Redesigning a nanobody against an ABM domain-containing protein

The target was an ABM domain-containing protein from Burkholderiales: MITFVRRVRMRNGHFDEALRLLRQRVDYLWDQHGLKLELKIRFGGPVGEVALVSHHRDAAELEHLRQKLMFDAGSNQLLRALSEVTLAGETRDEIWMD

The starting nanobody, numbered sequentially like the target, was: QVQLQESGGGLVQAGDSLRLSCAASGRTDRIQAAGWFRQAPGKEREFVAGILWNDPRTHYADFVKGRFTISRDNVKNTVYLQMNSLKPEDTAVYYCAAIVRLDDTDFDVYKFYWGQGTQVTVSS

The two are predicted to dock like this:
Amino acid sequence: MITFVRRVRMRNGHFDEALRLLRQRVDYLWDQHGLKLELKIRFGGPVGEVALVSHHRDAAELEHLRQKLMFDAGSNQLLRALSEVTLAGETRDEIWMD
Amino acid sequence: QVQLQESGGGLVQAGDSLRLSCAASGRTDRIQAAGWFRQAPGKEREFVAGILWNDPRTHYADFVKGRFTISRDNVKNTVYLQMNSLKPEDTAVYYCAAIVRLDDTDFDVYKFYWGQGTQVTVSS
Repeated sequence: MITFVRRVRMRNGHFDEALRLLRQRVDYLWDQHGLKLELKIRFGGPVGEVALVSHHRDAAELEHLRQKLMFDAGSNQLLRALSEVTLAGETRDEIWMD
Repeated sequence: QVQLQESGGGLVQAGDSLRLSCAASGRTDRIQAAGWFRQAPGKEREFVAGILWNDPRTHYADFVKGRFTISRDNVKNTVYLQMNSLKPEDTAVYYCAAIVRLDDTDFDVYKFYWGQGTQVTVSS
């Protein structure tokens, strides 16, 4: 089992819109792909930092999903909207083994 | 920018085969992936098959169930969809898409270029 964590910084003045889009993406990935993506808001850290967390059998399963999402125009449209309300250069991806 | 031209649609009977072609032109050096989508009247456009450009891994929608095969010819910048064992429910306009990565975000965000579509009609 592996855990994928994406940390994102929401743009100041846009927290409500960023959170709305992040929750919309959580729902979209569940509805369209059965992917359980958890949204967590960091307490006690940089203001506006959130984490998106998912669990996968292994790295190959995660990569297969990433490739499938490449062909999902709706997922892509949500990511385009998110890119406008988050801080470029502040996104960090982590993969943890159990 | 990328331009796409589909061809190969037509009227066939259930159980027949048909091969769709999609020729890409313009900034084809930017293509990351290409795919086929379809739209039946009154329905949303849905994914059928996709292929990565530089690593020819393929992805198929569940309803394909091994009946369709996507491939590409790098010399001709052409993507193909071989459709076998066609069913009346496969009747739709089939669209080719070229997928180009946008470089100005932290996310993997893509721009889709679409062809005009080609009609496939499967009668019983």

All structures and changes in binding described here were computed, not measured.

In the first trial, the binder acquired asparagine in place of Val109 and tryptophan in place of Phe112, and the predicted complex was far less stable. In CDR3, valine had touched target Leu79 and Arg80, and phenylalanine target Phe71, Ala73 and Asn76. The variant could not be placed reliably, so the starting design remained the incumbent, the best so far and the basis for the next trial.

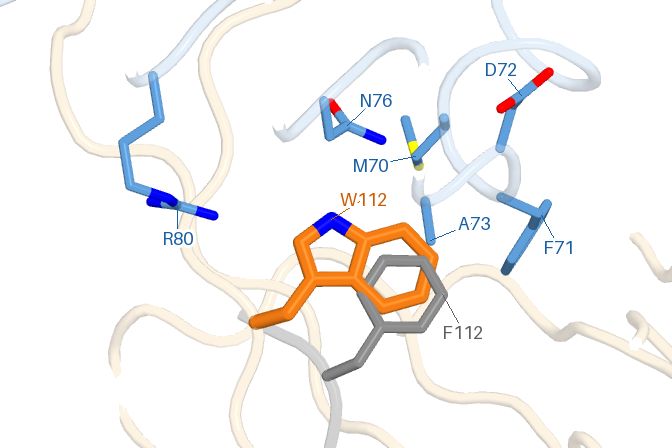
Tryptophan (orange) in place of Phe112 (gray), with target Phe71, Ala73 and Asn76 (blue). In every panel, a dashed line is a polar contact in that particular model; the description keeps to bonds found in a majority of the models.

For the variant with tyrosine in place of Arg57 and phenylalanine in place of Tyr110, predicted binding was worse. Phe110 kept the old contacts. Tyr57, in CDR2, reached target His64, Gln67 and Phe71, perhaps displacing binder His59, which lost the first two.

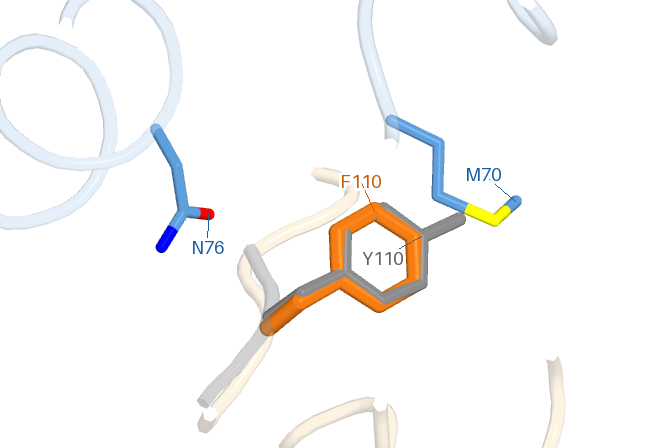
Phenylalanine in place of Tyr110, with target Met70 and Asn76.

With lysine in place of His59 and isoleucine in place of Val109, the nanobody was expected to bind far more loosely. Isoleucine preserved valine's contacts, but the flexible lysine lost histidine's packing against target His64 and hydrogen bond to target Gln67.

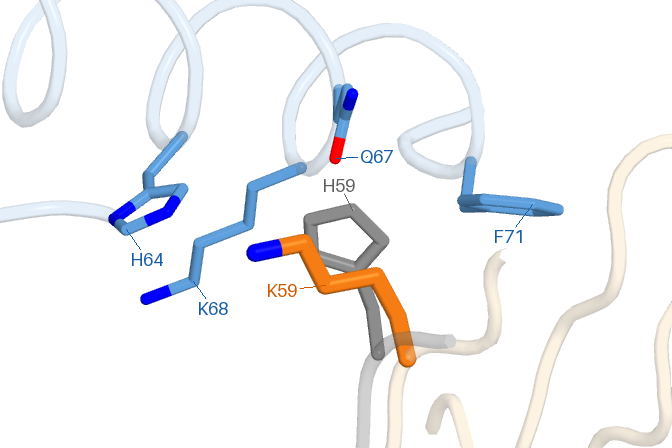
Lysine in place of His59, with target His64, Gln67 and Phe71.

The variant with valine in place of Ala34 and aspartate in place of Lys111 was a stronger predicted binder and became the incumbent. Position 34, in CDR1, still only grazed target Phe71. Lysine had contributed little contact, whereas aspartate formed a salt bridge with target Arg80, a plausible source of the gain.

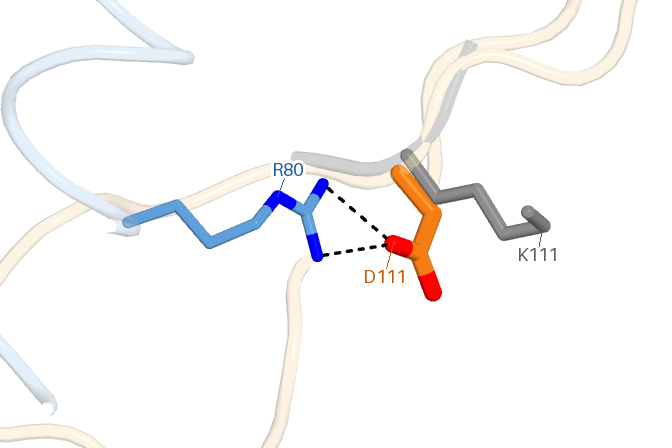
Aspartate in place of Lys111, with target Arg80.

Given serine in place of Phe107 and valine in place of Asp108, the binder formed a less stable modelled complex. Valine met target Arg6, but the small serine lost the ring's packing against target Arg6, Val8, Leu79, Leu82 and Ser83. Binder Asp106 also lost hydrogen bonds to the target backbone.

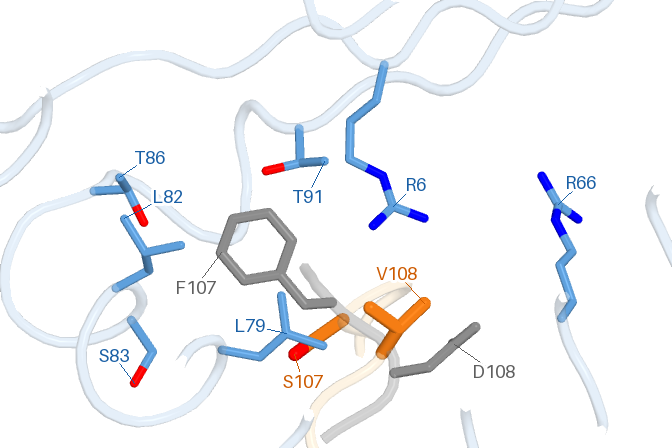
Serine and valine in place of Phe107 and Asp108, with target Arg6, Leu79 and Leu82.

For tyrosine in place of Gly50 and asparagine in place of Leu52, both in CDR2, the interface was predicted to bind worse. Tyrosine added packing and a hydrogen bond to the backbone of target Gln67. The polar asparagine, however, gave up leucine's contacts with target Gln67 and Phe71, which may have mattered more.

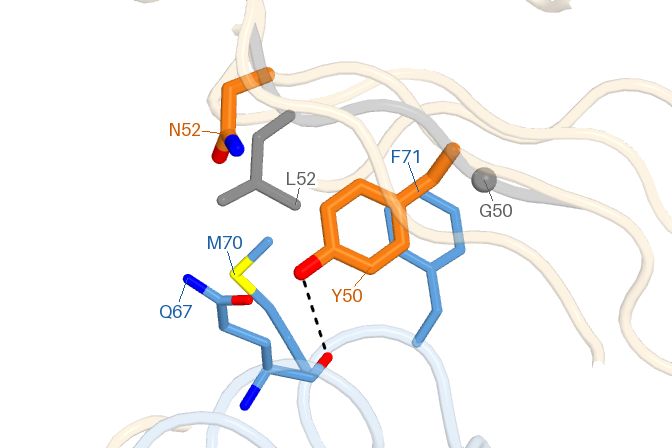
Tyrosine and asparagine in place of Gly50 and Leu52, with target Gln67, Met70 and Phe71.

Alanine in place of Ile51 and threonine in place of Asp108 loosened predicted binding. Neither position made much contact before or after, but binder Leu52 and Ile99 lost packing, suggesting that Ile51 had supported the binding surface indirectly.

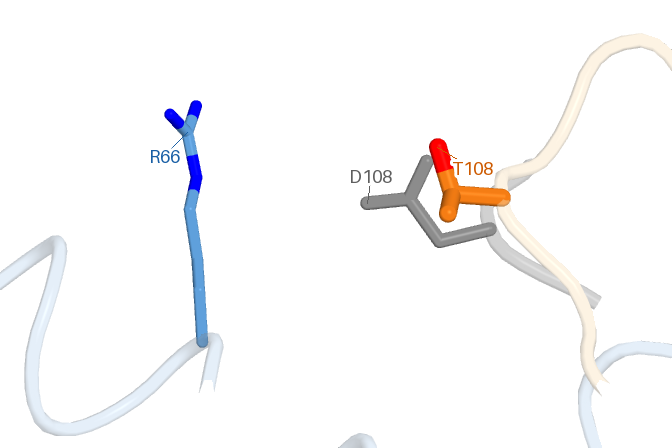
Threonine in place of Asp108, with target Arg66.

The variant with threonine in place of Ile99 and arginine in place of Tyr110 was computed to be a far weaker binder. Threonine lost isoleucine's hydrophobic packing against target Met70 and Phe71. Arginine kept the backbone hydrogen bonds but no longer packed against target Asn76.

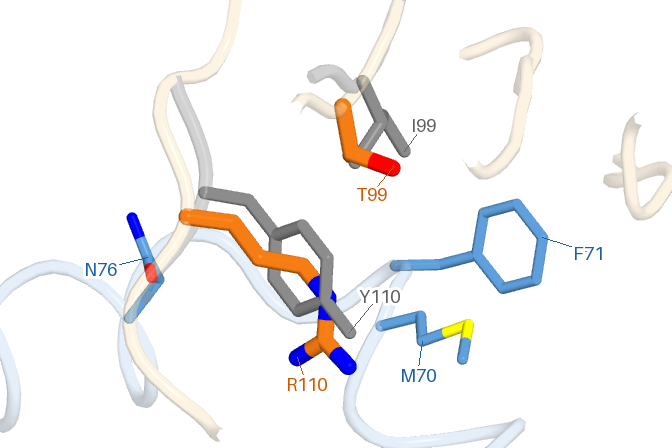
Threonine and arginine in place of Ile99 and Tyr110, with target Met70, Phe71 and Asn76.

When the binder took glutamine in place of Gly35 and glycine in place of Tyr110, the predicted complex was far less stable. No reliable pose emerged. Glycine removed a ring that had rested against target Met70 and Asn76, and glutamine may have crowded the space near target Phe71.

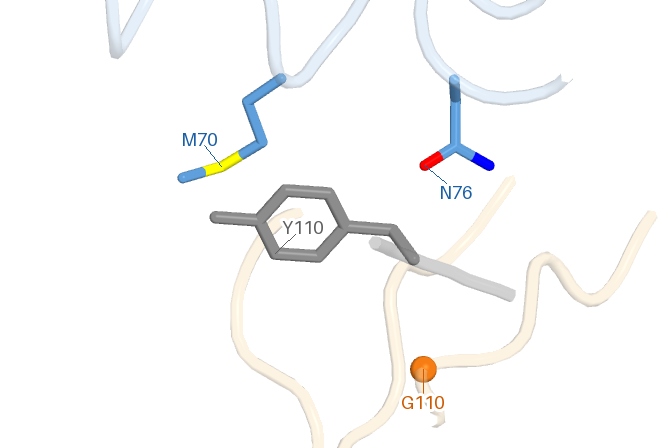
Glycine in place of Tyr110, overlaid on the incumbent's pose, with target Met70 and Asn76.

For arginine in place of Ala33 and tyrosine in place of His59, modelled binding was far worse. Both larger side chains reached target Met70 as well as Phe71, but histidine's hydrogen bond disappeared, and binder Leu52 and Ile99 lost packing, possibly through crowding.

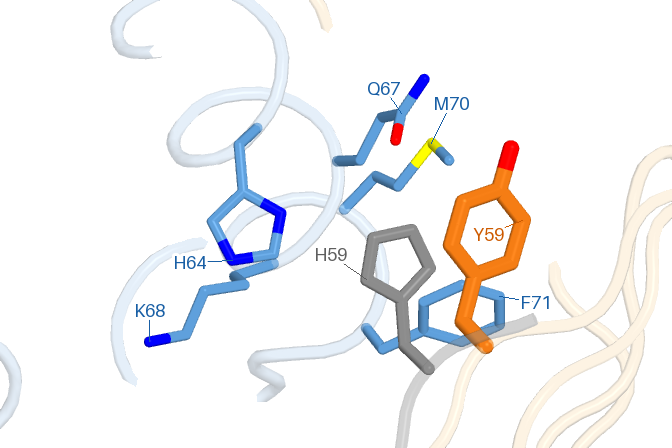
Tyrosine in place of His59, with target Gln67, Met70 and Phe71.

With leucine in place of both Ala33 and Phe107, the nanobody was expected to bind more loosely. Leu33 gained target Met70, while binder Leu52 and Ile99 again lost packing. Of the ring's contacts, Leu107 kept only target Leu82 and Ser83.

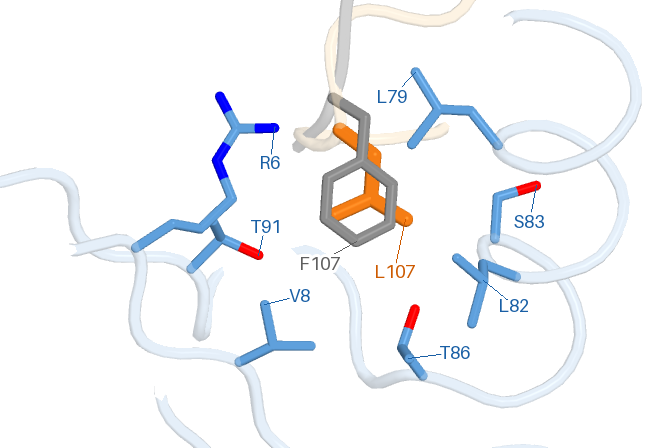
Leucine in place of Phe107, with target Val8, Leu79, Leu82 and Ser83.

The variant with alanine in place of Leu102 and leucine in place of Phe107 was a stronger predicted binder and became the incumbent. Position 102 still only brushed target Arg80, and Leu107 lay against target Leu79, Leu82 and Ser83. New salt bridges joined binder Asp104 to target Arg80 and binder Asp108 to target Arg6. The contrast with the preceding trial suggested that Leu33 had hurt, Ala102 had helped, or both.

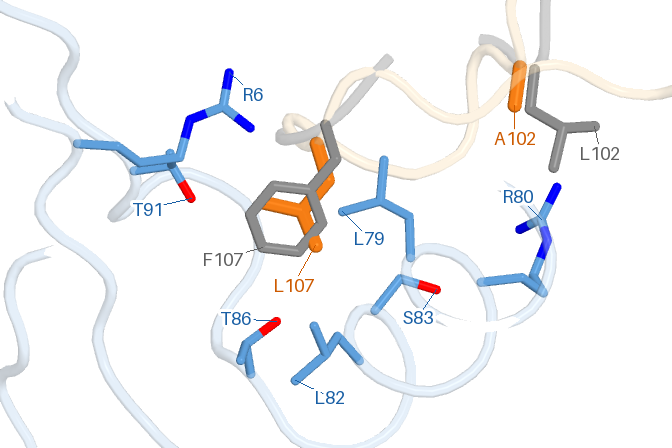
Alanine and leucine in place of Leu102 and Phe107, with target Leu79, Arg80 and Leu82.

Given phenylalanine in place of Asp29 and glycine in place of Ala33, both in CDR1, the predicted complex was about as stable as before, and the incumbent stayed. Position 29 made no lasting contact either way, and glycine gave up alanine's packing against target Phe71 at little apparent cost.

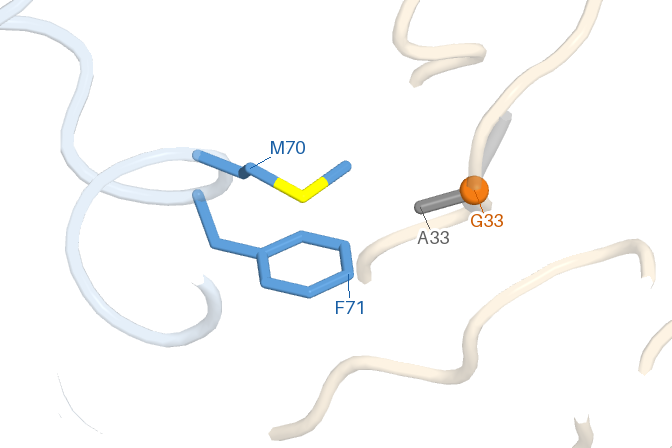
Glycine in place of Ala33, with target Met70 and Phe71.

For tyrosine in place of Leu52 and glycine in place of Asp108, predicted binding was better, and both changes were carried forward. Tyrosine kept target Gln67 and Met70 but lost Phe71. Glycine gave up the salt bridge to target Arg6, yet its flexibility may have allowed the new hydrogen bond between that arginine and the backbone of binder Leu107. Binder His59 lost its hydrogen bond, so the contacts explained the gain only partly.

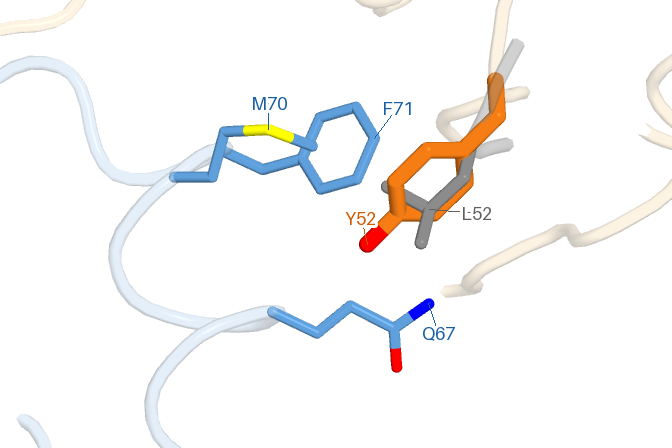
Tyrosine in place of Leu52, with target Gln67, Met70 and Phe71.

Glutamate in place of Gly50 and glycine in place of Ala102 made modelled binding far looser. Both original residues had only grazed the target, and the variant could not be placed reliably. A larger, charged side chain may have fitted poorly beside target Phe71.

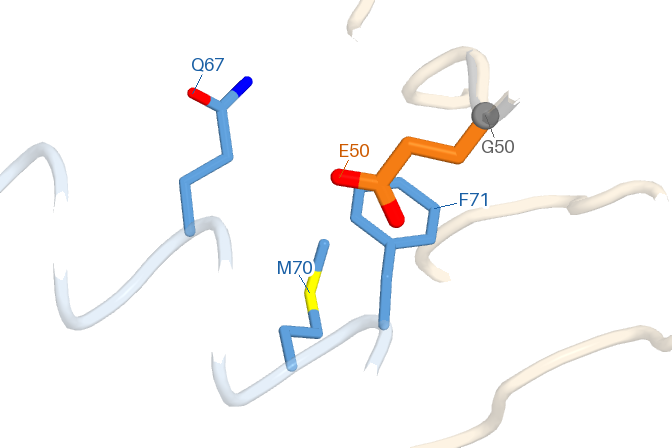
Glutamate in place of Gly50, overlaid on the incumbent's pose, with target Gln67, Met70 and Phe71.

The variant with phenylalanine in place of Leu107 and threonine in place of Val109 was predicted to be a far weaker binder than the incumbent. The restored ring touched more of the target, but position 107 lost its backbone hydrogen bond to target Arg6. Threonine kept target Arg80 but lost target Leu79, probably because a hydroxyl suited that hydrophobic neighbour less than valine's methyl group had.

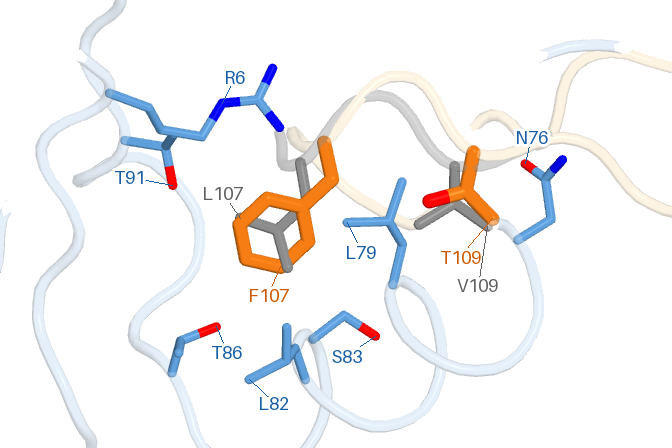
Phenylalanine and threonine in place of Leu107 and Val109, with target Arg6, Leu79 and Leu82.

When the binder acquired histidine in place of Tyr52 and valine in place of Ile99, the computed complex was about as stable as before, and neither change was kept. Histidine retained target Met70 and hydrogen-bonded to target Gln67. Valine, still hydrophobic, held target Phe71 and added Met70.

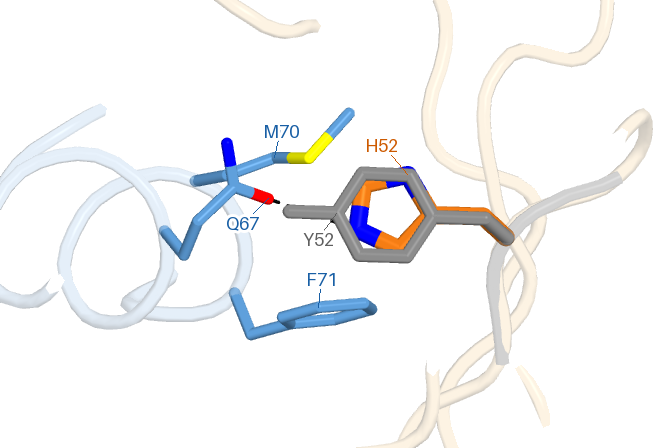
Histidine in place of Tyr52, with target Gln67, Met70 and Phe71.

For glutamate in place of Ala102 and valine in place of Tyr110, predicted binding was far worse. Glutamate formed a salt bridge with target Arg80, but binder Asp104 lost its own. Valine still hydrogen-bonded through its backbone but no longer reached target Met70.

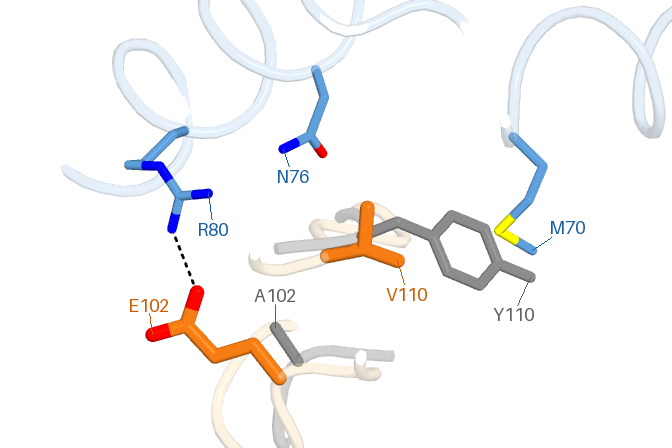
Glutamate and valine in place of Ala102 and Tyr110, with target Met70, Asn76 and Arg80.

The best design, confidently modelled and predicted to bind far better than the start, carried Val34, Tyr52, Ala102, Leu107, Gly108 and Asp111: QVQLQESGGGLVQAGDSLRLSCAASGRTDRIQAVGWFRQAPGKEREFVAGIYWNDPRTHYADFVKGRFTISRDNVKNTVYLQMNSLKPEDTAVYYCAAIVRADDTDLGVYDFYWGQGTQVTVSS

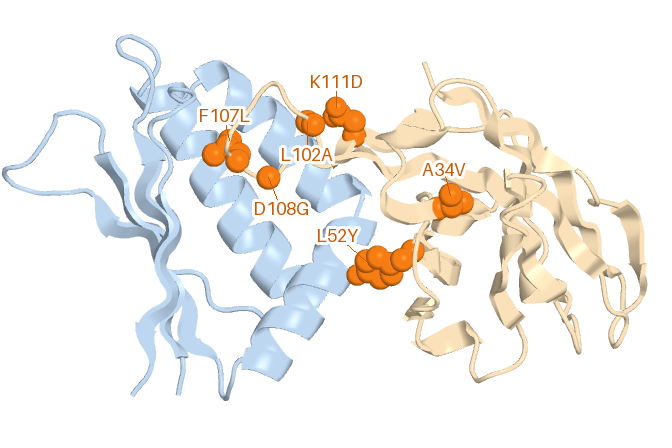
The final complex, with the target pale blue, the binder pale orange and changed side chains as orange spheres.

Because changes came in pairs, individual preferences remained inferences. The predictions favored covering target Met70 and Phe71 with hydrophobic or aromatic binder residues: Phe47, Tyr52, His59, Ile99, Tyr110 and Phe112. They also favored nonpolar Leu107 and Val109 against target Leu82 and Leu79, flexible Gly108 between them, and acidic Asp104 and Asp111 around target Arg80. Binder Asp106, never varied, hydrogen-bonded to the target loop from Gly89 to Thr91. The predictions disfavored designs that enlarged binder positions 33, 35 or 50, made 99, 107 or 109 polar, or replaced Tyr110.